Client: The target is a DUF7344 domain-containing protein from Natrialbaceae: MTATTNQPADVSDASDSESPTEETADLSLDDVFHILQTFRRREAIRYMLQAGDLVKMCDVAEHVAAKEHETTVNQLISDERQRVYISLYQSHLPKLDEAGIIDYDKPRGIVRPGECLEQCRQYLDSAPLETDDAKEDATGTSANDR

The starting minibinder is: MTKEEIIKMMLEFLIEMYEEIKKHFGDFDSEEKFLYYFLEDILESENLDNFSDDIKEEIREIYRELKEDN

Modelled complex:
């Protein structure tokens, strides 16, 4: 007979409400500052925030190298790209992946937004452009209507 | 084991990264220059902790010699 329905103690309602079902990796403030101390990591994160989707690792490297050398991708020297690529490949992207900021598919050379990517946005606005500081929210539309 | 044998072993271990970089960003001046940049990054990062103390010392020695050549 089906004695398995003997009511396991499933009435612990708080356990279901309290367990974080979306494994939102919560970055501590110390982890955020440690990660964001490095220019190359900040620019990689900025690139990911702008893209908002899957990107190639080589495109991340070119963006970061161009920013580091204050030039365009077309004007980069081969050494400049190669040093940044090596650093991202083995040091920075694995670190960002470990923190949940990106999902780094190293064999395919692909980088995806991670669960913690959006948490970084607020800390990177420290060199903000005038985004929405006093501008109307697109004709004064109430944000709560939708 | 000679330095060149160690360098060759390291390059074989890193062959996927080396070839990937060449495809996207062009040839290095030499395999030693690729290894120089690779070791430079290891010595500046937490990745150095992935190696035993004996290997760390060899990495430092090889890096010093590659720096003299570059």
């Amino acid at each position: 007979m089906t004695a398995t329905t003997n009511q396991p103690a499933d009435v612990s309602d708080a356990s279901d409400s309290e367990s974080p079902t979306e494994e939102t990796a919560d970055l501590s403030l110390d982890d955020v500052f440690h990660i964001l101390q490095t220019f190359r990591r900040r620019e990689a994160i900025r690139y990911m925030l702008q893209a908002g989707d899957l990107v190639k690792m080589c495109d991340v490297a070119e963006h970061v190298a161009a920013k580091e050398h204050e030039t365009t991708v077309n004007q980069l020297i081969s050494d400049e790209r190669q040093r940044v690529y090596i650093s991202l490949y083995q040091s920075h992207l694995p670190k960002l992946d470990e923190a949940g900021i990106i999902d780094y598919d190293k064999p395919r050379g692909i980088v995806r937004p991670g669960e913690c990517l959006e948490q970084c946005r607020q800390y990177l606005d420290s060199a903000p452009l005038e985004t929405d500081d006093a501008k109307e929210d697109a004709t004064g539309t109430s944000a709560n209507d939708r | 084991m000679t330095k060149e044998e160690i360098i060759k072993m390291m390059l074989e271990f890193l062959i996927e990264m080396y070839e990937e970089i060449k495809k996207h960003f062009g040839d290095f001046d030499s395999e030693e220059k690729f290894l120089y940049y690779f070791l430079e990054d290891i010595l500046e990062s937490e990745n150095l902790d992935n190696f035993s103390d004996d290997i760390k010392e060899e990495i430092r020695e090889i890096y010093r010699e590659l720096k003299e050549d570059n």

Consultant: Every structure and effect discussed here is a model's prediction, untested by experiment.

Client: Would you expect the binder swap Y37R to destabilise the complex?

Consultant: Yes, it is likely much less stable. Tyr37, in the binder's second helix, hydrogen-bonds to target Asp79 and rests against Arg83 and Ile86. With arginine, no reliable binding arrangement emerges. Losing the ring and adding positive charge beside Arg83 may both hurt.

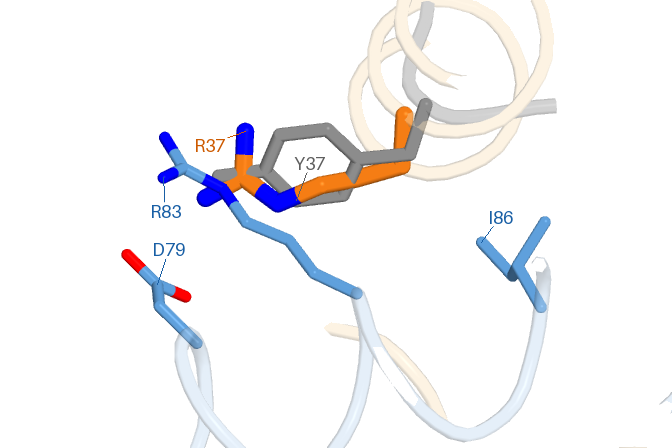
Y37R near target Asp79, Arg83 and Ile86, with the old side chain gray, the new orange and target residues blue. The close-ups each come from a single predicted structure, whose polar contacts are dashed; the text goes by what most predictions agree on, which may be fewer bonds.

Client: Does F34H make the binder less sticky?

Consultant: Yes, less sticky by prediction. Binder Phe34, in the same helix, lies against target Ile86, while the histidine variant has no dependable placement. A polar ring probably suits that greasy side chain less well.

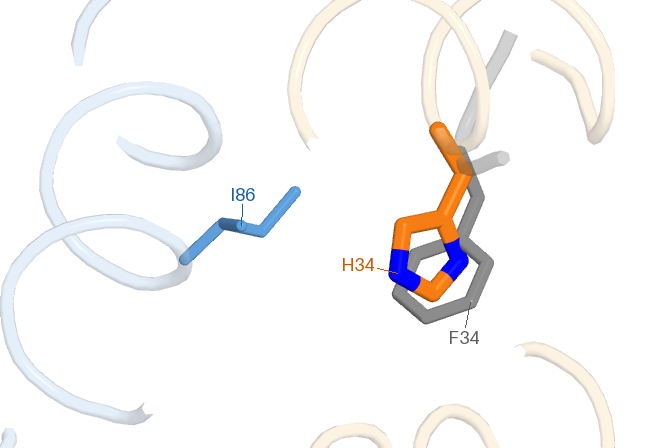
F34H beside target Ile86.

Client: Would you keep M17V or drop it?

Consultant: Keep it; predicted binding improves greatly, so it enters the parent sequence. Like methionine, valine at this first-helix position touches target Ile86 and Tyr89. Binder Phe13 now also reaches target Gln90, and binder Lys33 presses against Asp79. The compact side chain may let the helices settle closer.

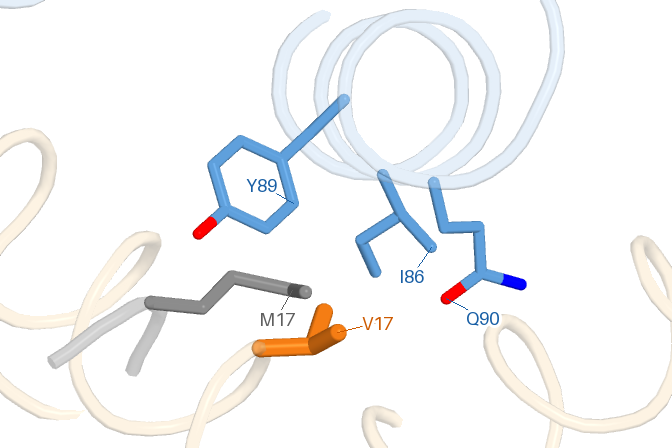
M17V with target Ile86, Tyr89 and Gln90.

Client: Would V17E destabilise the complex?

Consultant: Yes, it likely does. Glutamate hydrogen-bonds to target Tyr89 but gives up valine's packing there and on Ile86. Other contacts shift, with Phe13 leaving target Gln90. The new bond probably cannot repay placing a charge against a hydrophobic patch.

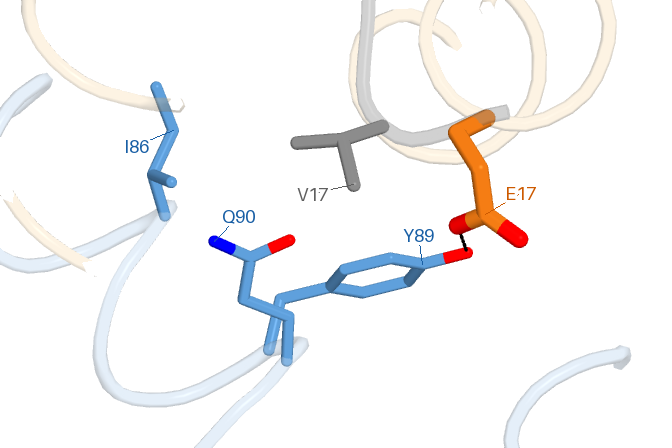
V17E with target Ile86, Tyr89 and Gln90.

Client: With F13L and V17Q together, is the binder less sticky?

Consultant: No, it is predicted to be about equally sticky, and the parent sequence stays. Leu13 loses phenylalanine's contact with target Gln90, and Gln17 retains Tyr89 but not Ile86. New contacts may compensate, including a hydrogen bond from binder Glu20 to Tyr89.

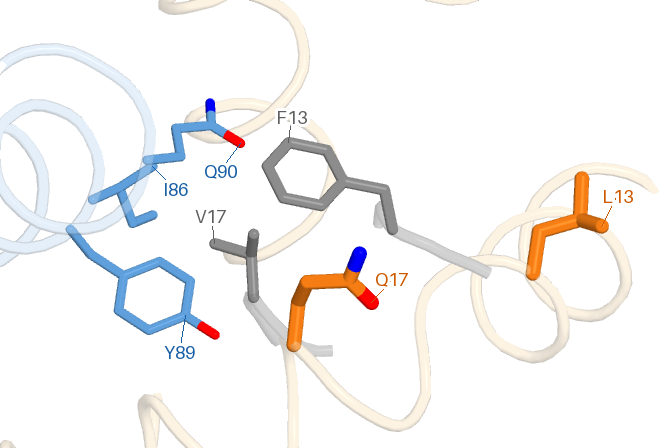
F13L and V17Q with target Ile86, Tyr89 and Gln90.

Client: Keep or drop F38L with N47G?

Consultant: Drop them; modelled binding suffers badly. Binder Phe38, in the second helix, packs against target Gln90 and shares a backbone hydrogen bond with it, while loop residue Asn47 bonds to target Ser91. The variant finds no convincing position, and this trial cannot apportion blame.

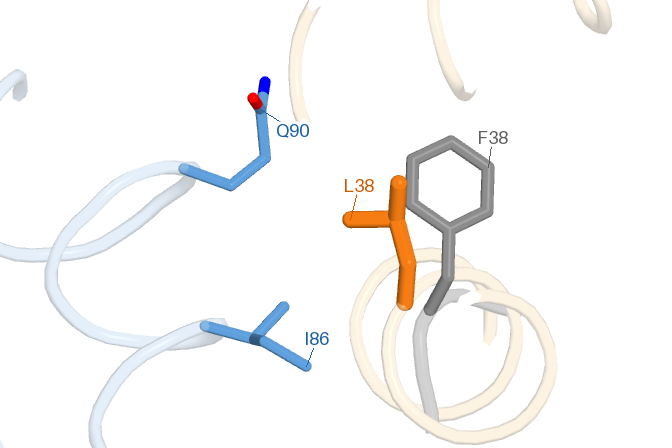
F38L near target Ile86 and Gln90.

Client: Would F38L alone destabilise the complex?

Consultant: Yes, likely by a lot. Leucine touches target Ile86 and Gln90, but the backbone hydrogen bond disappears, and binder Asp41 loses its hold on Gln90. The ring may organise this patch, and its removal could account for the previous trial.

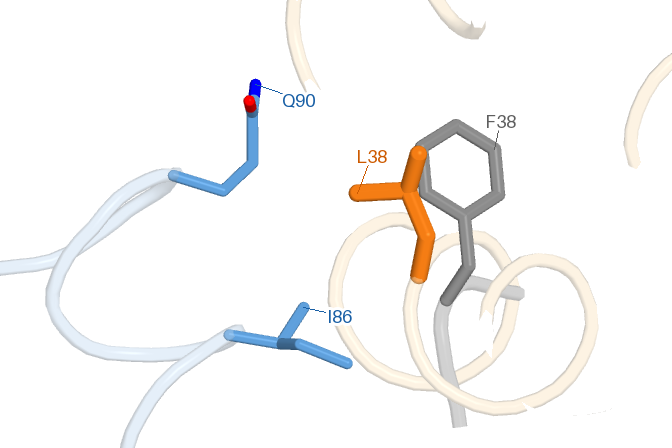
F38L with target Ile86 and Gln90.

Client: Does N47Y make the binder less sticky?

Consultant: No, it is predicted to be stickier, and Tyr47 joins the parent sequence. The hydrogen bond to target Ser91 goes, tyrosine makes no lasting target contact, and binder Tyr37 stops packing on Asp79. The contacts don't explain this gain.

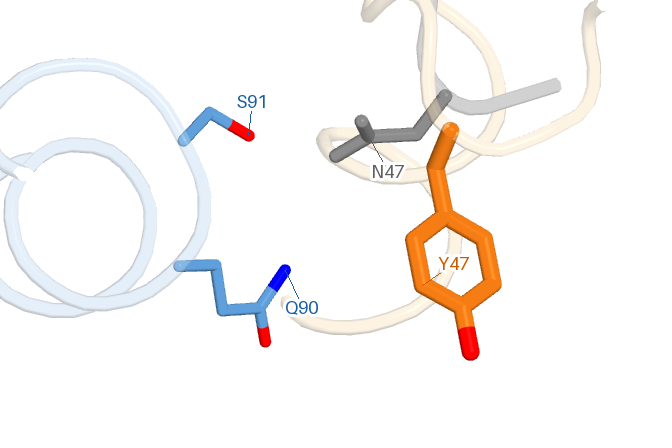
N47Y near target Gln90 and Ser91.

Client: Would you keep F28V with E44N?

Consultant: Drop them; expected binding falls sharply. Phe28, in the loop between the binder's first two helices, leans on target Gln82, whereas second-helix Glu44 has no regular partner on the target. The variant lacks a trustworthy pose. Position 28 is the likelier cause, though not isolated here.

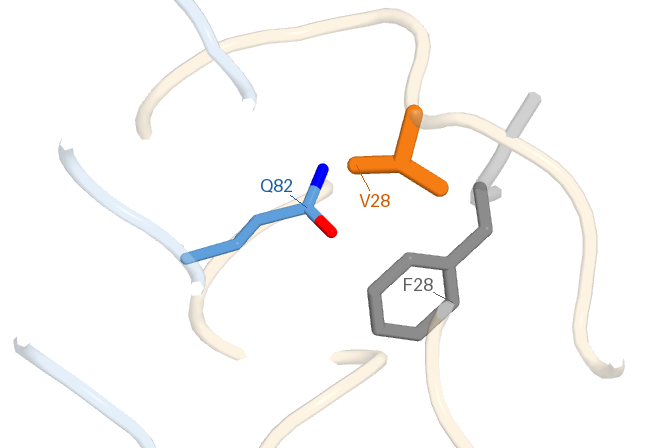
F28V near target Gln82.

Client: Would you expect E46R to destabilise the complex?

Consultant: Yes, it is likely destabilised. Binder loop residue Glu46 hydrogen-bonds to target His34 and forms a salt bridge with Lys95. Arginine keeps neither, and its positive charge is presumably unwelcome near the lysine.

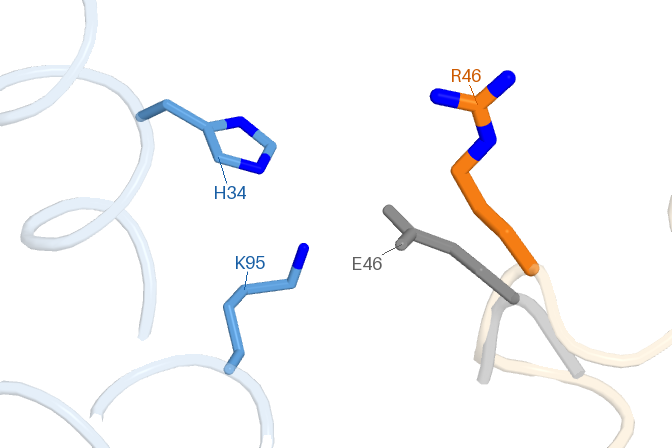
E46R with target His34 and Lys95.

Client: Do V17I and E20V make the binder less sticky?

Consultant: Yes, far less in the predictions. In the parent sequence, Val17 nestles against target Ile86, Tyr89 and Gln90, while Glu20, a helical turn away, touches Tyr85 and Tyr89 and hydrogen-bonds to Tyr85. The variant's placement is uncertain; crowding at 17 or the missing bond could be responsible.

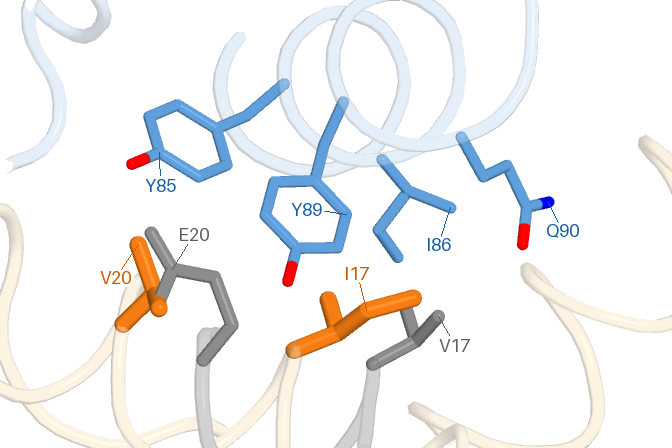
V17I and E20V with target Tyr85, Ile86, Tyr89 and Gln90.

Client: Keep or drop I21L with F28Q?

Consultant: Drop them; computed binding is much poorer. Binder Ile21 sits against target Tyr85 and Ile86, and Phe28 against Gln82. No credible arrangement remains. Either reshaping the first-helix contact or making the loop residue polar might do that.

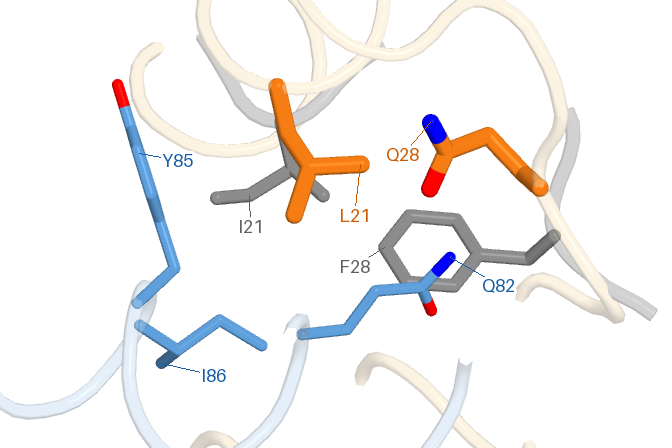
I21L and F28Q laid onto the earlier design's pose, with target Gln82, Tyr85 and Ile86.

Client: Would E20M destabilise the complex?

Consultant: Yes, likely severely. Methionine still touches target Tyr85 and Tyr89 but loses the hydrogen bond to Tyr85. Binder Glu16 also loses its salt bridge to target Lys106, and Tyr37 leaves Ile86. Packing alone seems insufficient at position 20.

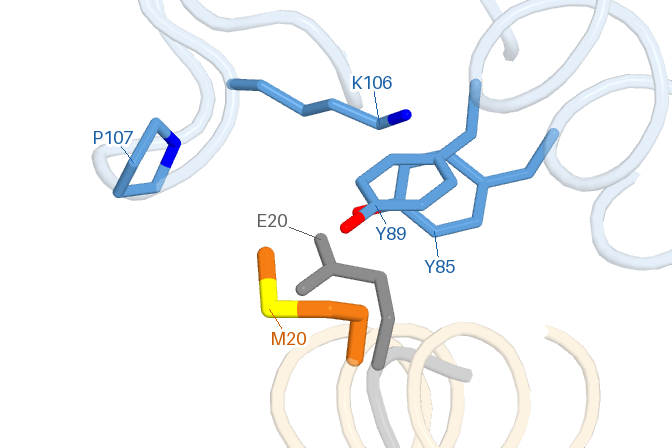
E20M with target Tyr85, Tyr89, Lys106 and Pro107.

Client: With F28L and D29S, is the binder less sticky?

Consultant: No, stickier by prediction, and both enter the parent sequence. Leu28 only grazes target Gln82, where phenylalanine packed. In the same loop, Asp29 sat near the target's equally negative Asp79, whereas Ser29 hydrogen-bonds to it. Relieving that repulsion plausibly helps, though neither swap is assessed alone.

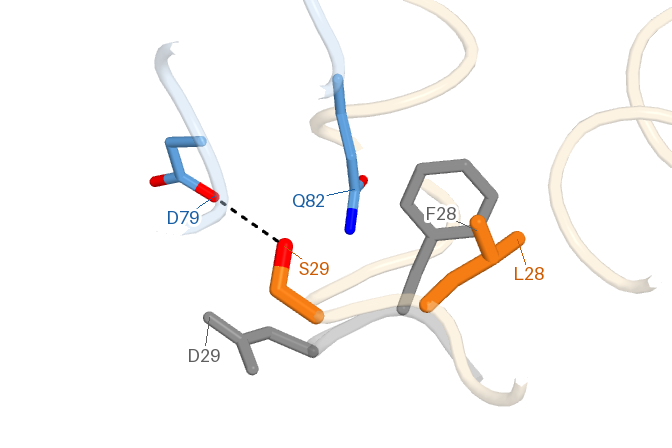
F28L and D29S with target Asp79 and Gln82.

Client: Would you keep E20K with F25W?

Consultant: Drop them; predicted binding suffers heavily. Lysine reverses the charge of Glu20, the partner of target Tyr85. Tryptophan enlarges first-helix Phe25, which fits against target Arg81, Gln82 and Tyr85. The variant has no reliable pose, and either swap could be the reason.

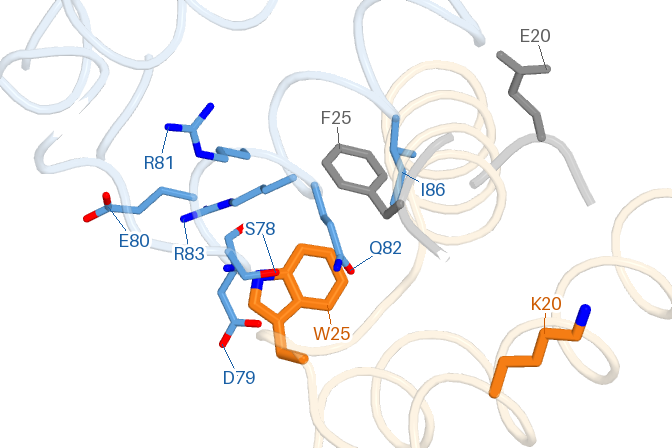
E20K and F25W laid onto the earlier design's pose, with target Ser78 through Arg83 and Ile86.

Client: Would L28V destabilise the complex?

Consultant: Yes, it is likely greatly destabilised. Binder Leu28 makes only glancing contact with target Gln82, yet valine leaves no convincing arrangement, echoing F28V with E44N. Target contacts hardly explain this; valine's branching next to the backbone may distort the loop.

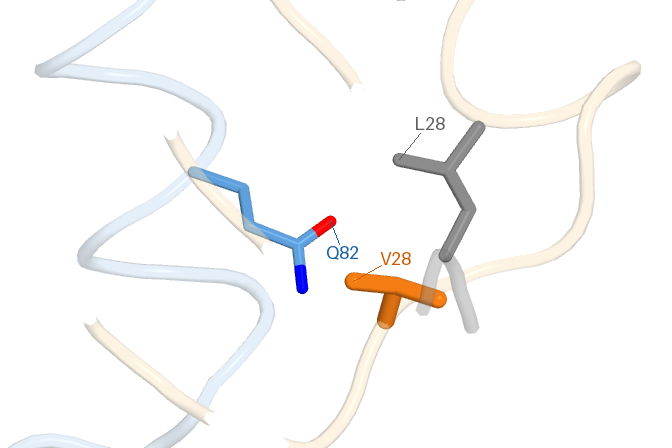
L28V near target Gln82.

Client: Which design is best overall?

Consultant: The one carrying M17V, F28L, D29S and N47Y, predicted to bind far better than the start, with a confidently modelled interface: MTKEEIIKMMLEFLIEVYEEIKKHFGDLSSEEKFLYYFLEDILESEYLDNFSDDIKEEIREIYRELKEDN

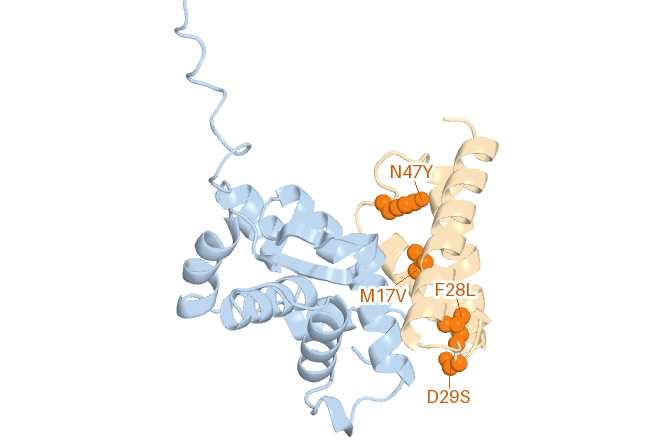
The final complex, with the target pale blue, the binder pale orange and side chains that differ from the start as orange spheres.

Client: What does this target want from a binder?

Consultant: The predictions favor hydrophobic cover for the target's helical face around Tyr85, Ile86, Tyr89 and Gln90. The binder supplies compact Val17 and aromatic Phe34, Tyr37 and Phe38, alongside Ile21 and Phe25, whose individual importance is less certain.

Around that, they favor matched polar partners: binder Glu20 for target Tyr85, Glu46 for His34 and Lys95, and probably neutral Ser29 for Asp79. Binder Glu16, Lys33 and Glu40 form modelled salt bridges to target Lys106, Asp79 and Arg83 respectively, and Asp41 bonds to Gln90 and Ser91. Tyrosine is favored at 47, for unclear reasons.

They disfavor glutamate at binder position 17, methionine at 20, valine at 28, replacing the aromatic residues at 34, 37 or 38, and placing like charges face to face.